# Designing a minibinder for a CopY family repressor

The target is a CopY family transcriptional repressor from Cellulosilyticum.

Target sequence: MDKQVKLSEAEWYIMNVLWENQKLEKDALELKQITKQLKEQTGWSSGTVRTMLLRLIDKGAVSVDQTTGVYKYSTLIDKERCVQEEASSFLERIYQGSISQFVACFAKKGKISKEEREEILQLINQMKEEE

Starting binder sequence: SPSLREIGPVLLKEIAKRPKLKRILEIMARILKSLGFTEEDVVMRFFLYSESKGNMDAEAVIRIIRREKARS

Every structure and outcome described here is computed rather than measured.

## 1. V10F

Problem: The starting binder is the reference until a variant outranks it. Its V10, in helix 1, rests against target V83 and Q84. Is V10F likely to hurt the interaction?

Solution: Yes, it likely does, so valine stays. The variant cannot be placed reliably on the target, which leaves the cause unclear.

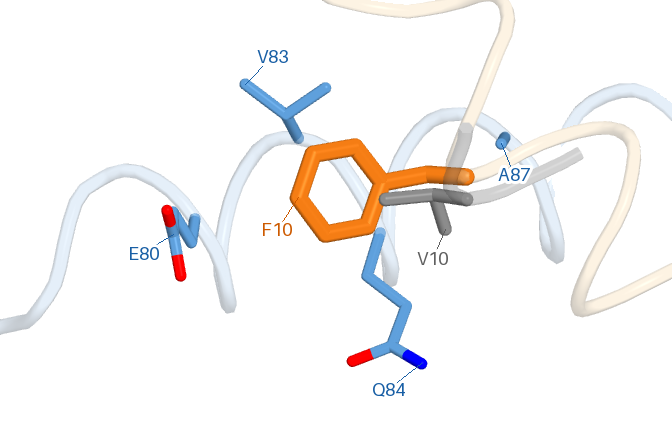
V10F beside target E80, V83, Q84 and A87, with the old side chain gray, the new one orange and target residues blue. Dashes in these pictures mark polar contacts in a single prediction; the text counts only contacts that most of the models share.

## 2. L11E

Problem: Binder L11, in helix 1, lies against target A87 and F90. Would L11E make the binder better?

Solution: Probably not; it looks far worse. No dependable complex emerges, but a negative charge is plausibly costly to bury against these nonpolar residues.

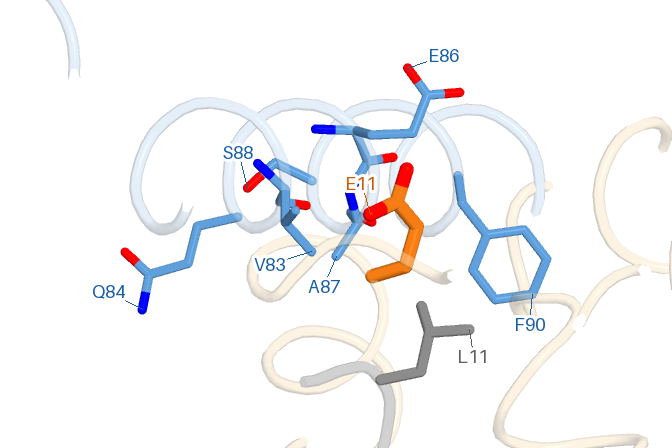
L11E overlaid on the reference pose, near target E86, A87 and F90.

## 3. R30I

Problem: Binder R30, in helix 2, forms a salt bridge with target E116. Is R30I a help, a hindrance or neither?

Solution: A large predicted hindrance. The variant's placement is uncertain, but isoleucine cannot pair with glutamate, so losing the bridge is a likely cause.

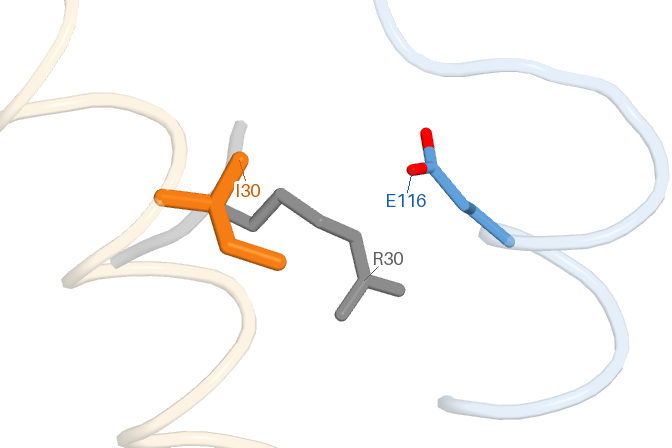
R30I overlaid on the reference pose, beside target E116.

## 4. I24M

Problem: Binder I24, in helix 2, nestles among target I99, L123 and I124. Is the I24M variant predicted to be the better binder?

Solution: No, it is predicted worse. Its contacts cannot be trusted, though this hydrophobic patch may prefer a compact, branched side chain to flexible methionine.

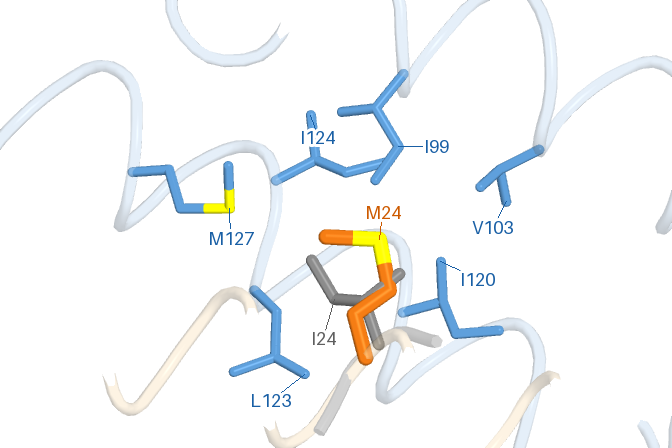
I24M among target I99, I120, L123 and I124.

## 5. R45M

Problem: Binder R45, in helix 3, only grazes target F102. What does R45M do to affinity?

Solution: It raises predicted affinity greatly, and this variant becomes the reference. M45 settles against target F102 and F106. Those aromatic rings probably welcome a nonpolar side chain that covers them without burying a charge.

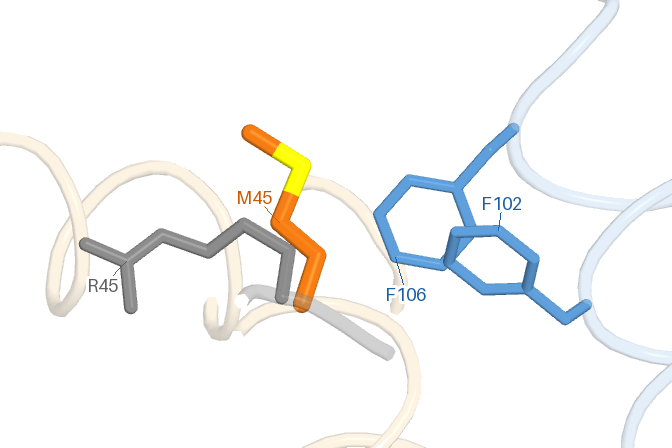
R45M beside target F102 and F106.

## 6. L11I/Y49V

Problem: Binder L11 now touches target A87, F90 and L91. Binder Y49, in helix 3, hydrogen-bonds to target Q101 and contacts F102, C105 and F106. Is L11I/Y49V likely to hurt the interaction?

Solution: No, it probably stays about the same, and neither change is kept. I11 loses target L91, while V49 loses F106 and the hydrogen bond. Gains elsewhere, including a hydrogen bond from binder S50 to target R93, may compensate.

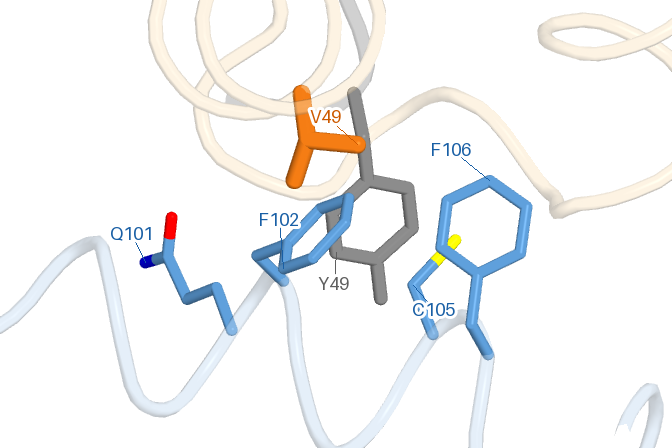
Y49V beside target Q101, F102, C105 and F106.

## 7. L11S/E14Y

Problem: Binder L11 contacts target A87, F90 and L91. One turn along, E14 hydrogen-bonds to target Q84 and S88 and touches L91. Would L11S/E14Y make the binder better?

Solution: Probably not; it looks unchanged. S11 retains only target F90, but Y14 covers A87, S88 and L91, perhaps replacing the packing that leucine supplies.

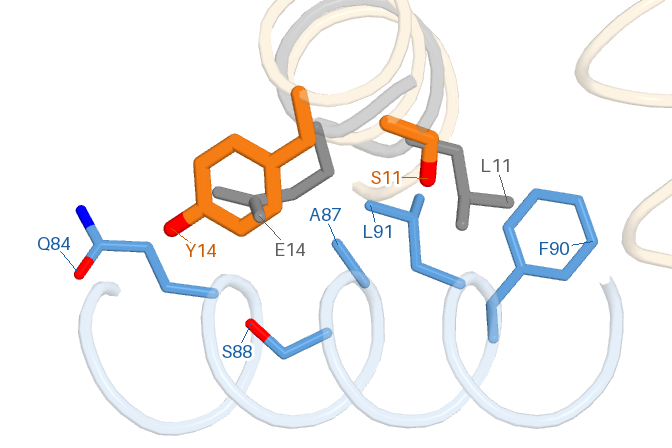
L11S/E14Y near target Q84, A87, S88, F90 and L91.

## 8. E6Y/E59D

Problem: Binder E6 (helix 1) and E59 (helix 4) form salt bridges with target K79 and K109, respectively. What is your verdict on E6Y/E59D: help, hindrance or neither?

Solution: Neither, by prediction. D59 keeps its charge and its bridge. Y6 meets target W12 and hydrogen-bonds to N16, apparently a fair trade for the K79 bridge.

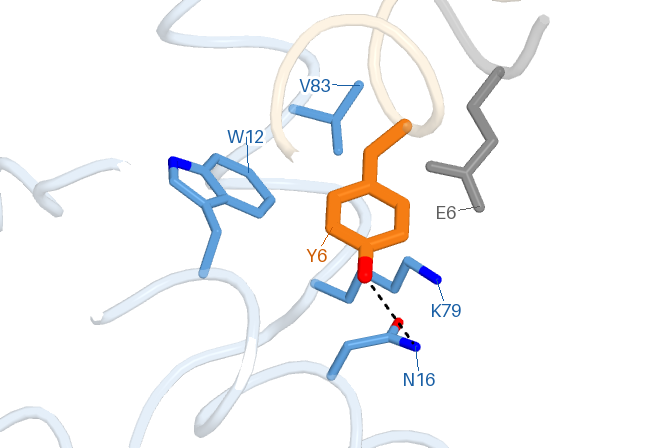
E6Y near target W12, N16, K79 and V83.

## 9. V10Y/F46M

Problem: Binder V10 touches target V83, Q84 and A87. Binder F46, in helix 3, sits among target F90, S98, I99 and F102. Is V10Y/F46M predicted to bind better?

Solution: No, it is predicted comparable. Y10 keeps valine's partners, and M46 still supplies nonpolar contact with target F90 and F102. A ring evidently can fit at position 10, so bulk alone is unlikely to explain V10F.

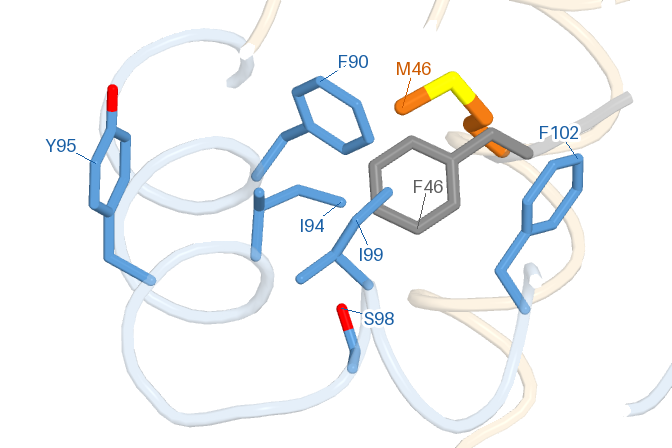
F46M among target F90, S98, I99 and F102.

## 10. R18I

Problem: Binder R18, in the loop after helix 1, leans on target L91. What does R18I do to affinity?

Solution: Predicted affinity stays about level. I18 only brushes target L91 and Y95, suggesting that this loop contact contributes little.

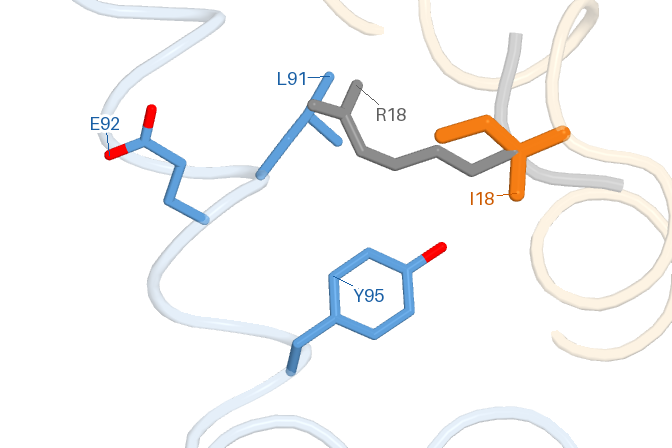
R18I near target L91, E92 and Y95.

## 11. L35A/E51M

Problem: Binder L35, in helix 2, touches target K109. Binder E51, in helix 3, contacts target F90 and forms a salt bridge with R93. Is L35A/E51M likely to hurt the interaction?

Solution: No, it probably stays much the same. A35 scarcely reaches target K109, and M51 only skims E86 and R93. The lost contacts may be worth little, as is common for salt bridges exposed to water.

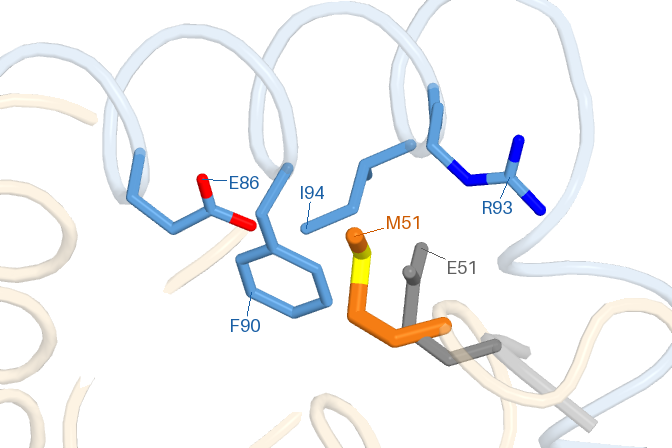
E51M near target E86, F90, R93 and I94.

## 12. R23Y

Problem: Binder R23, in helix 2, forms a salt bridge with target E119 and lies along L123. Would R23Y make the binder better?

Solution: Probably not; it looks equivalent. Y23 keeps both partners, and its hydrogen bond to target E119 plausibly substitutes for the bridge.

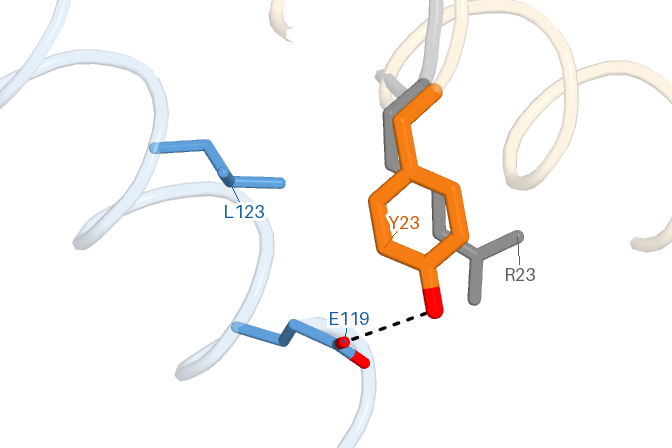
R23Y beside target E119 and L123.

## 13. I15Y/V61D

Problem: Binder I15 (helix 1) touches target L91, and binder V61 (helix 4) touches target F106. Is I15Y/V61D a help, a hindrance or neither?

Solution: A large predicted hindrance. Y15 still meets target L91, but D61 finds no lasting partner on the target. A charge beside the F106 ring is the likelier culprit, although neither change is tested alone.

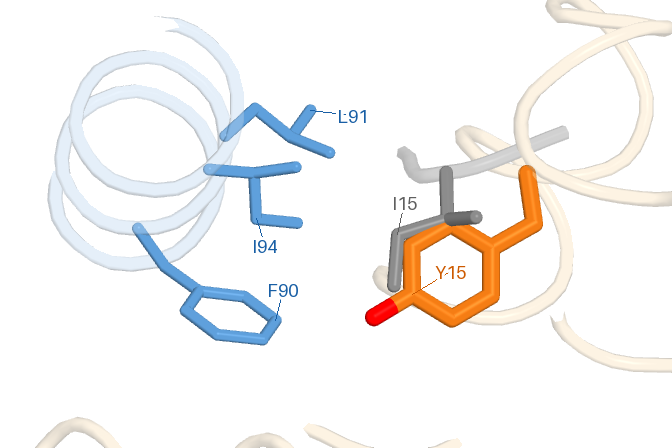
I15Y near target F90, L91 and I94.

## 14. M28L

Problem: Binder M28, in helix 2, reaches target F102, V103, F106 and A107. Is the M28L variant predicted to be the better binder?

Solution: No, it is predicted comparable. L28 keeps only target F102 and A107, suggesting that a nonpolar side chain can serve here without methionine's full reach.

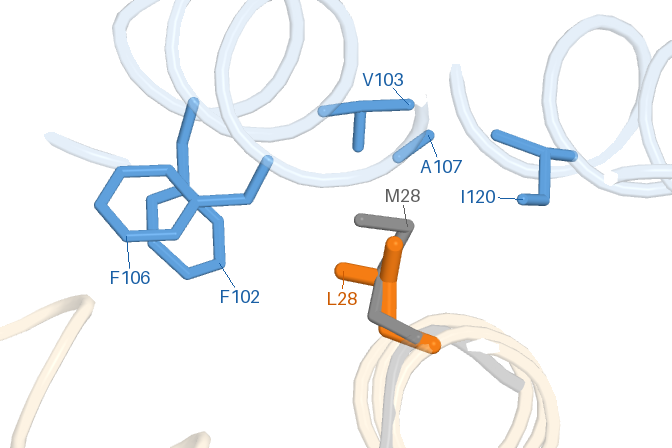
M28L among target F102, V103, F106, A107 and I120.

## 15. L25W

Problem: Binder L25, in helix 2, contacts target I99 and F102. What does L25W do to affinity?

Solution: It leaves expected affinity about unchanged. W25 keeps target F102 but loses I99, so the larger ring seems to add no useful packing.

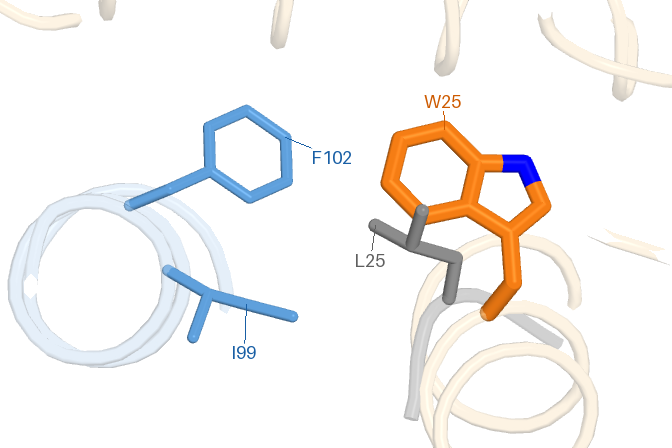
L25W beside target I99 and F102.

## 16. L11I/M28I

Problem: The reference still carries only R45M. Its L11 touches target A87, F90 and L91, and its M28 touches target F102, V103, F106 and A107. Is L11I/M28I likely to hurt the interaction?

Solution: No, it is predicted to help, and both changes join the reference. I11 keeps target A87 and F90, while I28 switches to I120. Branched side chains may seat the helices better against these nonpolar surfaces. The neutral L11I/Y49V result hints that M28I matters, but no variant isolates either change.

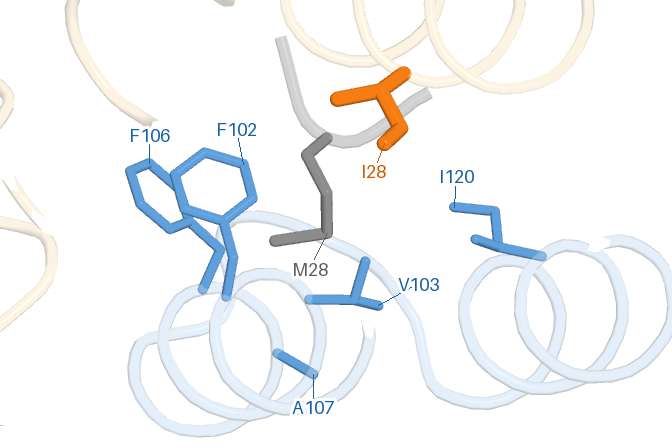
M28I among target F102, V103, F106, A107 and I120.

## 17. E14L/F46Y

Problem: Binder E14 hydrogen-bonds to target Q84 and touches L91. Binder F46 is surrounded by target F90, I94, S98, I99 and F102. Would E14L/F46Y make the binder better?

Solution: Probably not; it looks worse. L14 contacts target A87, S88 and L91 but loses the Q84 bond. Y46 keeps its neighbors and adds hydrogen bonds to target S98 and the I99 backbone. Burying a hydroxyl may cost more than those bonds repay, or losing E14 may matter; the pair cannot separate these explanations.

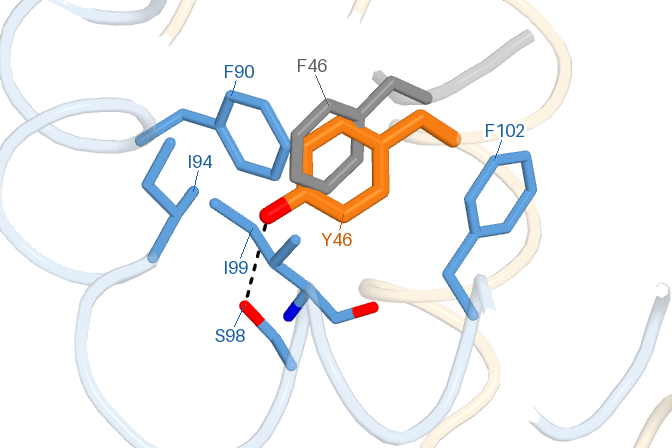
F46Y among target F90, I94, S98, I99 and F102.

## What this target wants from a binder

The best design overall is L11I/M28I/R45M, which has a confidently modelled interface and is predicted to bind far better than the start.

Final sequence: SPSLREIGPVILKEIAKRPKLKRILEIIARILKSLGFTEEDVVMMFFLYSESKGNMDAEAVIRIIRREKARS

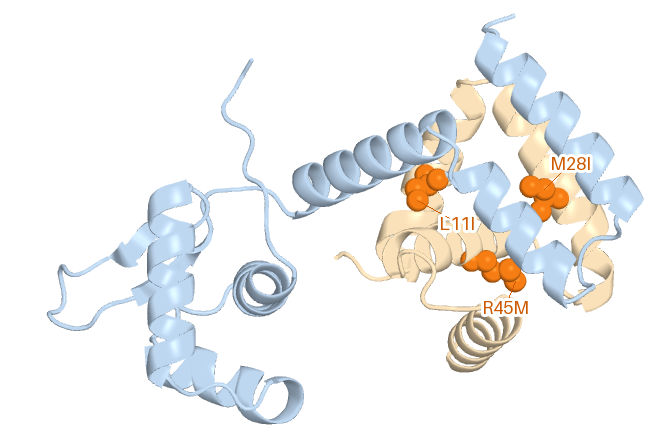
The final complex, with the target pale blue, the binder pale orange and the L11I/M28I/R45M side chains as orange spheres.

The predictions favor nonpolar coverage of the target's hydrophobic helical surfaces. The clearest case is methionine at binder position 45, against target F102 and F106. They also favor isoleucine at binder position 24, against target L123 and I124, and paired isoleucines at 11 and 28, facing target F90 and I120, respectively. Binder F46 and V61 extend this coverage around the target's aromatic rings.

Among polar contacts, the predictions favor keeping binder R30, which pairs with target E116 in the starting design. The salt bridges from binder positions 6, 23 and 51 appear more replaceable.

They disfavor negative charge at binder position 11 and possibly 61, as well as V10F and I24M in the starting design and the E14L/F46Y pair. Larger rings or extra hydrogen bonds do not by themselves promise better predicted binding.